Student: The target is a terminase from Bacillota: MSKMSKETKIKRRLKELTTIYSKLPEKKRSIAEPLIKNAAFMEVELEELRVIIAQNGASEEYKNGENQYGRKASADLQSYNSLLKSYNMVNSRLEAMLPPEEETDELTAFLEGNE

The starting design is a 94-residue minibinder: SKFNLSPFLFMLNYSASDFDDDDNFKKFSNLMIHAPIIIEKELKENMSREDLEKLLKDAKKEYKKKKIKQPGASAWYLQTYKYTIEAAEKLLAQ

In silico complex, binder last:
């Protein structure tokens, strides 16, 4: 079964983010461009890590000695949490460059009952 | 009775500064990781097929609108919409 490649997902997201920020003046747009590239990559990586963690669980078993077993955060969960923090910093910077978003009744209606 | 995705409203209202608190960060991280299972369970337990069909159409419409307008919402709203769409499609296929 074919799947969209990671590279294709990143390119699509980069295009979406570029469109969102295209309304900025050129100087601000130039500042946003590397942040947008990083954000697009990070979002796709975070999604893939969430799928892996949900399938494999958040912790790994390991042996601490004879007949003793422990659990610790998996390498994937540790990578995910580190990346999520980095992404939050990038995304916060990008959000600050746009005017505040107007809250809409559409979102509230969708999340509260979809009626 | 009406289904309720209010727990994910809290997730969508998290600000960047909430990540400075380790407990809030872990809560957010865990909710994002397990959201697909939680959403599917809520839909399965609380919605008729007719309600699921309406939800699916509305969620797809909103997903398209949010994907092109709001980068911050892209990280949190889009994932919630995406998981809702996927869960509804899965349940309707059964």
């Amino acid at each position: 079964m074919s799947k969209m490649s990671k590279e294709t997902k990143i390119k699509r997201r980069l295009k979406e983010l570029t469109t969102i920020y295209s309304k900025l003046p050129e100087k601000k747009r130039s500042i946003a461009e590397p942040l947008i590239k990083n954000a697009a990559f990070m979002e796709v990586e975070l999604e893939e890590l969430r799928v892996i963690i949900a399938q494999n669980g958040a912790s790994e078993e390991y042996k601490n000695g004879e007949n003793q077993y422990g659990r610790k955060a998996s390498a994937d969960l540790q990578s995910y949490n580190s990346l999520l923090k980095s992404y939050n910093m990038v995304n916060s910077r990008l959000e600050a460059m746009l005017p505040p978003e107007e809250e809409t009744d559409e979102l509230t209606a969708f999340l509260e009952g979809n009626e | 009775s009406k289904f309720n995705l209010s727990p994910f409203l809290f997730m969508l209202n998290y600000s960047a500064s909430d990540f400075d608190d380790d407990d809030n960060f872990k809560k957010f991280s865990n909710l994002m990781i397990h959201a697909p299972i939680i959403i599917e369970k809520e839909l399965k337990e609380n919605m008729s097929r007719e309600d699921l069909e309406k939800l699916l159409k509305d969620a797809k419409k909103e997903y398209k609108k949010k994907k092109i307008k709001q980068p911050g919402a892209s990280a949190w709203y889009l994932q919630t919409y995406k998981y809702t769409i996927e869960a509804a499609e899965k349940l309707l296929a059964q």

How does it sit on the target?

Tutor: The predictions cannot place it reliably. All structures and binding outcomes here are computed, not measured. Each mutant is built on and compared with the incumbent, the best design so far.

Student: Is the binder with S29L and E62H a weaker or stronger partner?

Tutor: Weaker, the predictions suggest, so the start stays. Helix 3 trades a hydroxyl for a hydrophobic side chain and helix 4 loses a negative charge, but neither design docks convincingly, so contacts offer no explanation.

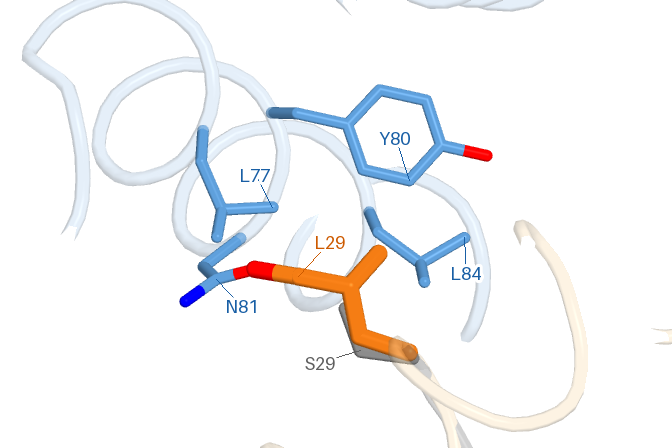
S29L is shown with target L77, Y80, N81 and L84, the old side chain gray, the new orange and the target's blue. Dashes in these pictures mark polar contacts in a single prediction; the discussion ignores those that don't recur across predictions.

Student: Label P71I with A75W as gain, loss or neutral for binding.

Tutor: A large predicted gain, making this the incumbent. The binder now has a defined pose: its loop residue I71 rests on target L98, and W75, in helix 5, lies against target E43, L46 and Y87. The added hydrophobic surface plausibly anchors it, though the substitutions share the credit.

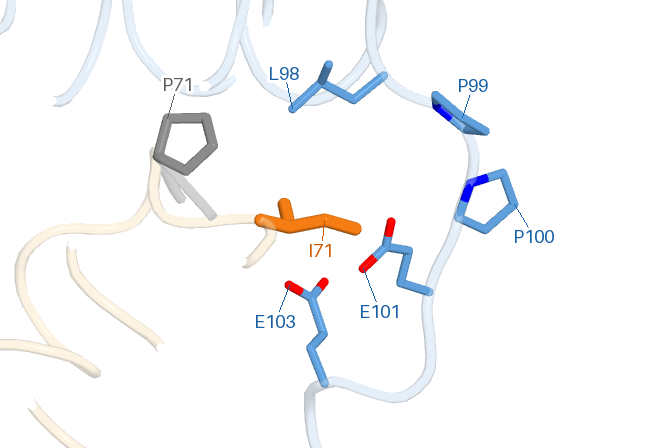
P71I is shown with target L98, P99 and E101, the old binder laid onto the new pose.

Student: How would you rate F25P?

Tutor: Very harmful to predicted binding. F25, in helix 3, covers target N81, L84 and K85; proline only grazes N81, and the pose moves. Proline removes the aromatic ring and, lacking a backbone NH, may also distort the helix.

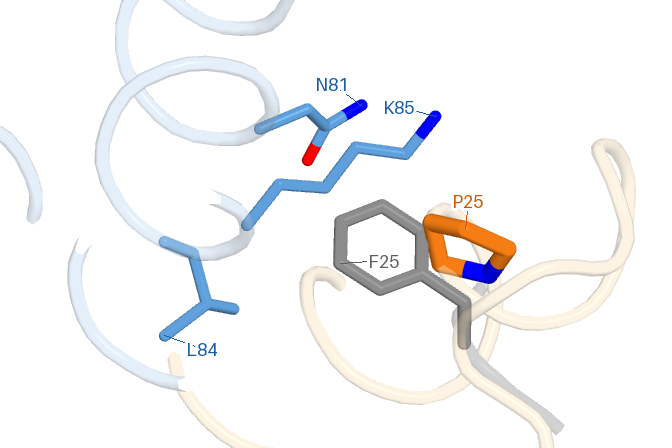
F25P is shown with target N81, L84 and K85.

Student: Which way do Q70E and Q79I shift affinity?

Tutor: Sharply downward in the predictions, with no reliable pose left. The binder's Q79 hydrogen-bonds to target E47, which isoleucine's side chain cannot do. Its Q70 lies near target E101 and E106, which might repel a glutamate. Either could be responsible.

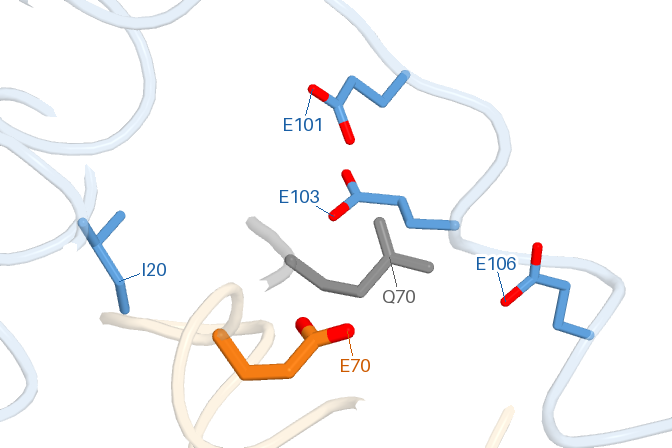
Q70E is shown with target I20, E101 and E106, the mutant laid onto the earlier pose.

Student: What happens to binding with F25D and T84M?

Tutor: It is predicted to get much weaker. Methionine fits against target L111, which threonine only brushes, but aspartate loses the ring's packing on target N81, L84 and K85, and the binder shifts. As with proline, losing that ring is a plausible cause.

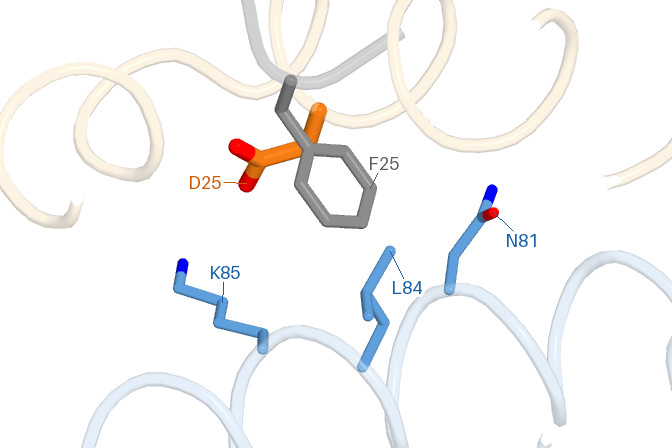
F25D is shown with target N81, L84 and K85.

Student: Is the Y77K mutant a weaker or stronger partner?

Tutor: Stronger, as modelled, and it becomes the incumbent. Tyrosine leans on target L107, whereas lysine has no steady partner. The benefit may come from an altered pose, in which the binder's A16 backbone hydrogen-bonds to target N88, and its M47 and K54 reach target F110.

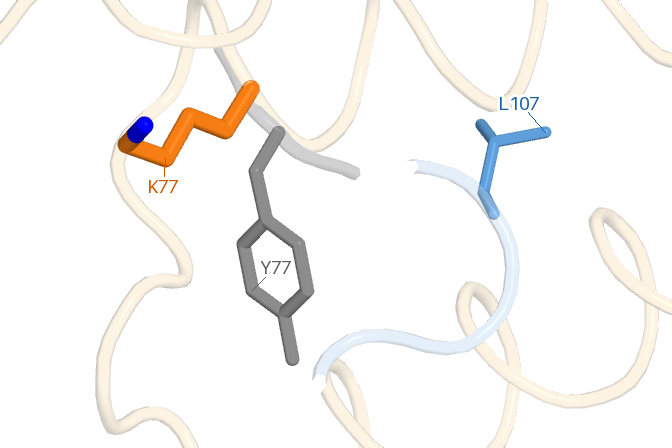
Y77K is shown with target L107.

Student: Is F8L with Y81F a gain, a loss or neutral?

Tutor: Neutral by prediction, so neither is kept. Position 8 still meets target L111, and position 81 target L107. Removing the tyrosine hydroxyl costs a hydrogen bond to target D105, apparently dispensable here.

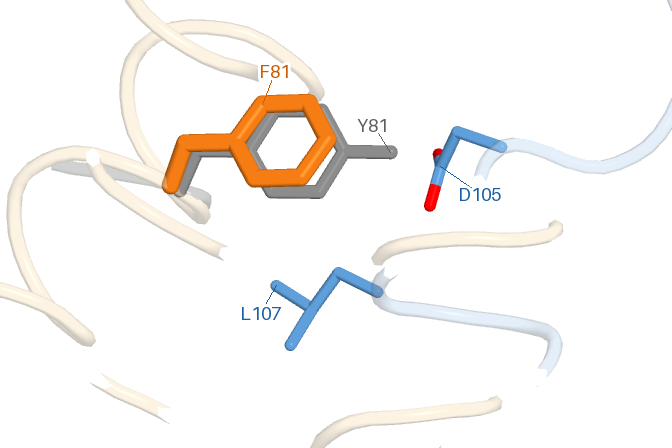
Y81F is shown with target D105 and L107.

Student: Rate D51E with W75F.

Tutor: Most likely harmful, going by the predictions. The binder's W75 spans target E43, L46, E47, Y80, L84 and Y87 and hydrogen-bonds to E43's backbone. Phenylalanine, smaller and without a ring NH, reaches only E43 and Y87. Position 51 loses only glancing contacts, so the tryptophan probably matters more.

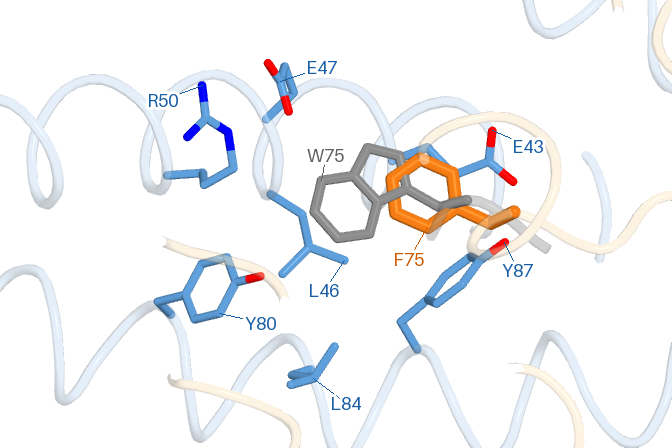
W75F is shown with target E43, L46, Y80, L84 and Y87.

Student: Predict the direction in which F8L and D58L move affinity.

Tutor: Upward; affinity is expected to rise, and both join the incumbent. D58, in helix 4, puts a negative charge beside target E106, while leucine nestles against target E106, L107 and F110. Position 8 keeps target L111. Trading repulsion for packing is the likely reason, though D58L is not tested alone.

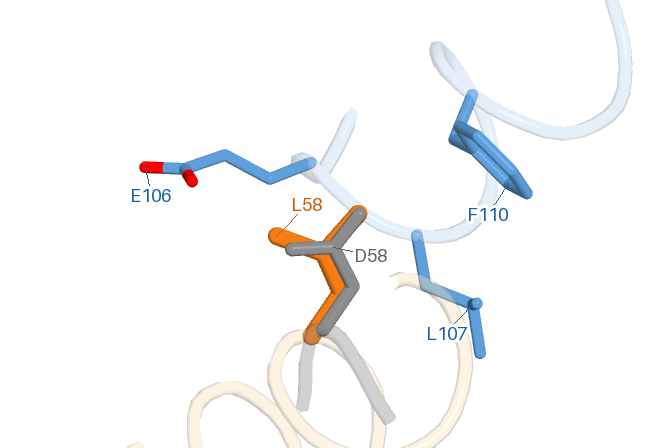
D58L is shown with target E106, L107 and F110.

Student: What happens if we go with I33V and H34N?

Tutor: Little; predicted binding is roughly unchanged, and the incumbent stays. The shorter valine stops packing against target R50 but keeps the backbone hydrogen bond to it, along with contacts to target I53, A54 and Y80. Position 34 is peripheral either way.

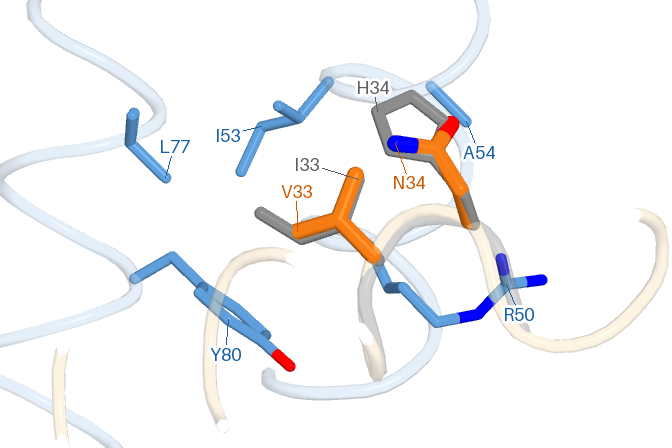
I33V and H34N are shown with target R50, I53, A54 and Y80.

Student: Do D22Q and E62R make a weaker or stronger partner?

Tutor: Neither, as modelled, so both are dropped. Glutamine merely skims target K85. Arginine replaces like-charge contacts with salt bridges to target E101, D105 and E106, but the binder's K61 and K66 lose contacts with that acidic patch, perhaps cancelling the benefit.

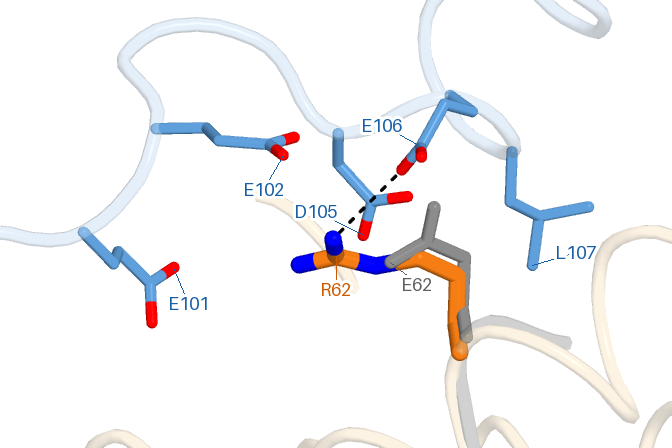
E62R is shown with target E101, D105 and E106.

Student: Gain, loss or neutral for F19L with L55W?

Tutor: A large predicted loss. F19, in helix 2, lies across target L84, K85 and N88; leucine retains only N88. At position 55, tryptophan adds target L111 to L107 and F110, but the binder's L58 loses target L107. Lost aromatic packing and crowding could both contribute.

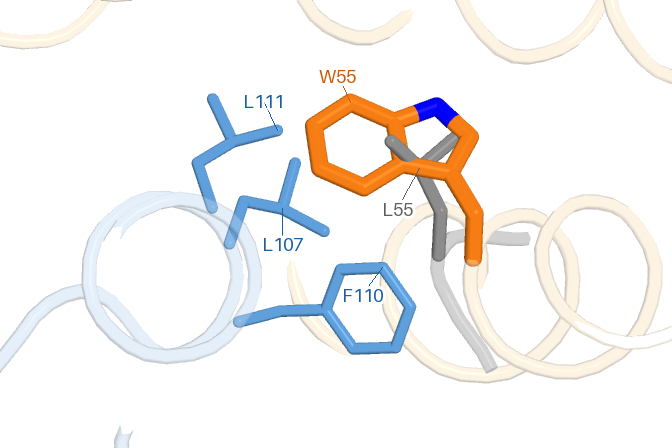
L55W is shown with target L107, F110 and L111.

Student: How do W75R and Q79K rate?

Tutor: Very harmful to computed binding. Arginine forms a salt bridge with target E43, and lysine one with target E47, which glutamine scarcely reaches. Yet tryptophan's broad packing disappears, and arginine approaches the target's positive R13. Charge pairs seem a poor substitute for that ring.

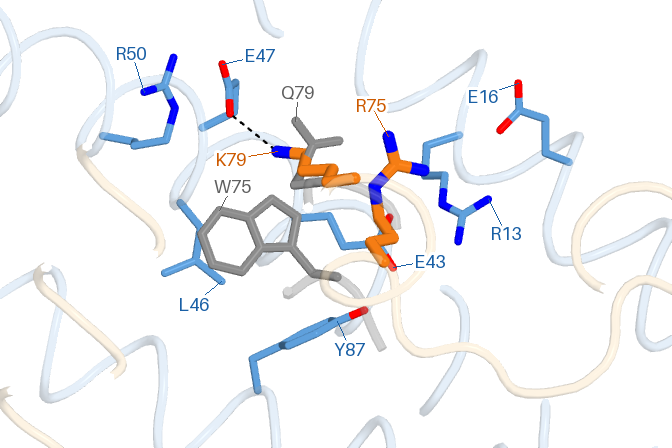
W75R and Q79K are shown with target R13, E43, E47 and Y87.

Student: In which direction does I71S shift affinity?

Tutor: Neither; modelled affinity is about the same, and isoleucine stays. In the incumbent it rests against target E101, and serine hydrogen-bonds to that residue instead. This loop position apparently need not be hydrophobic.

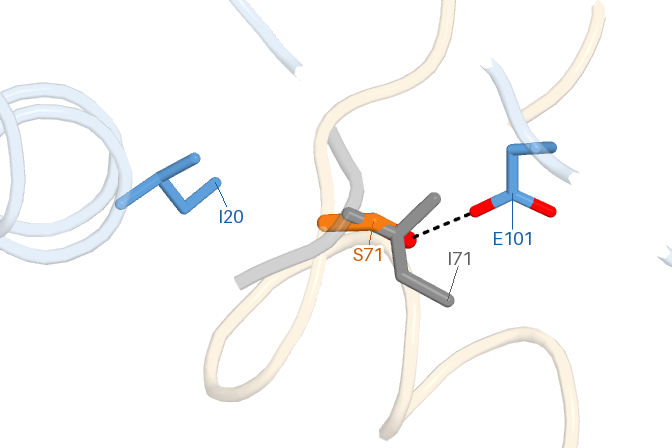
I71S is shown with target I20 and E101.

Student: What happens to binding with F19D and Q70G?

Tutor: It is predicted to weaken. Aspartate hydrogen-bonds to target N88 but gives up phenylalanine's contacts with target L84 and K85. Glycine loses glutamine's hydrogen bonds to target K23 and may loosen the loop. The two effects cannot be separated.

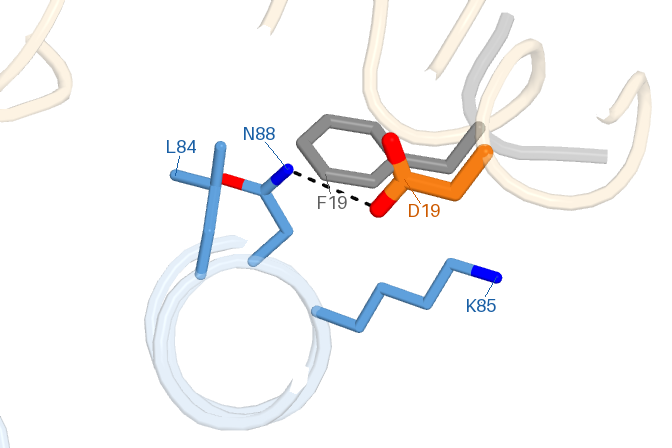
F19D is shown with target L84, K85 and N88.

Student: Is the mutant with L9I and I71S weaker or stronger?

Tutor: Apparently neither, in the predictions, so the incumbent holds. At position 9, in helix 1, isoleucine meets target L111 and E112 just as the equally sized leucine does, and position 71 still contacts target E101.

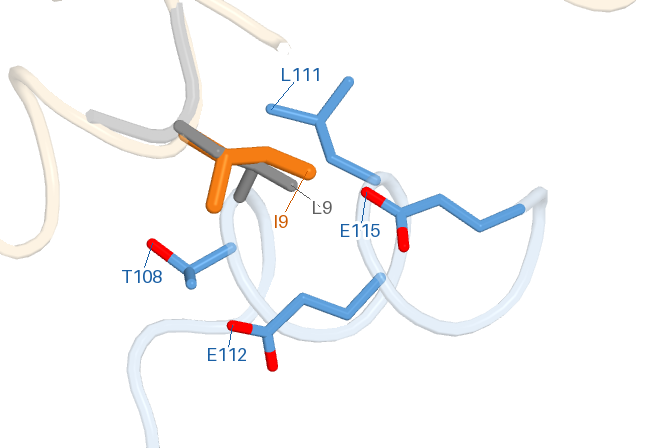
L9I is shown with target L111 and E112.

Student: Label F25Y as gain, loss or neutral.

Tutor: Neutral for predicted binding, so phenylalanine stays. Tyrosine preserves the packing on target N81, L84 and K85 and adds a hydrogen bond to N81. Set beside proline and aspartate, this suggests that the ring is what counts.

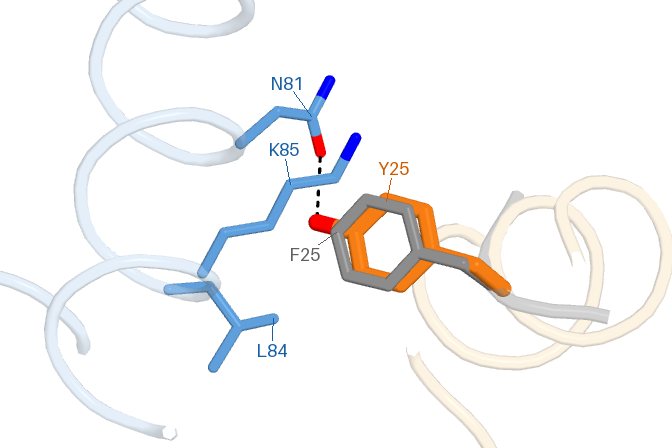
F25Y is shown with target N81, L84 and K85.

Student: Rate F19Y with I33L.

Tutor: Harmful, the predictions indicate. Tyrosine keeps target N88 but leaves L84 and K85, touching target S92 and hydrogen-bonding to N91 instead. Leucine keeps target R50, I53 and Y80 but loses A54. Either conservative substitution may disturb a close fit.

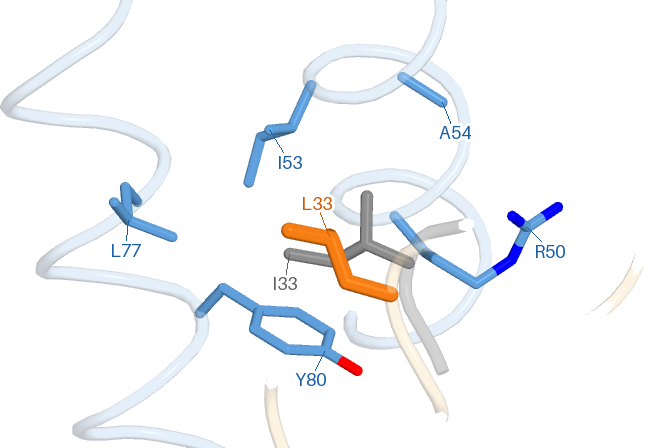
I33L is shown with target R50, I53, A54 and Y80.

Student: Which design comes out best?

Tutor: The one carrying F8L, D58L, P71I, A75W and Y77K: SKFNLSPLLFMLNYSASDFDDDDNFKKFSNLMIHAPIIIEKELKENMSREDLEKLLKLAKKEYKKKKIKQIGASWWKLQTYKYTIEAAEKLLAQ

It has a confidently modelled interface and is predicted to bind far better than the start.

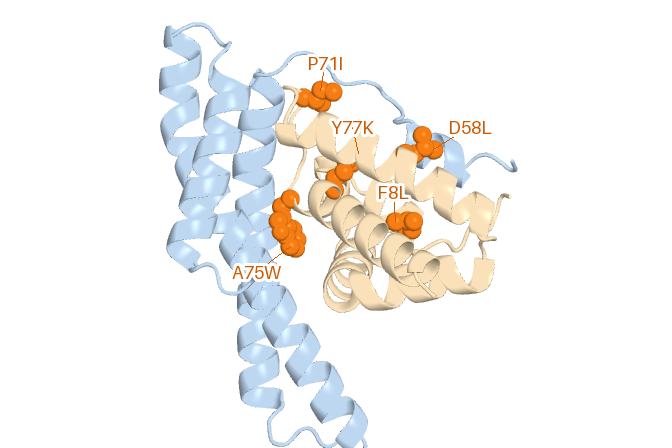
The whole final complex has the target pale blue, the binder pale orange and side chains differing from the start as orange spheres.

Student: So what does this target want from a binder?

Tutor: The predictions favor aromatic packing on its helices: tryptophan at binder position 75 against target E43, L46 and Y87, with phenylalanine at 19 and phenylalanine or tyrosine at 25 over target L84 and K85. Isoleucine or valine at 33 suits target I53, A54 and Y80. Leucines at 8, 9, 55 and 58 cover the target's L107, F110 and L111 patch. Lysine is favored over tyrosine at 77, probably indirectly, while 71 tolerates serine.

They argue against shrinking or charging the aromatic anchors and, less certainly, against an acid at 58 or extra bulk at 55. New salt bridges and hydrogen bonds do not appear to repay the loss of those anchors.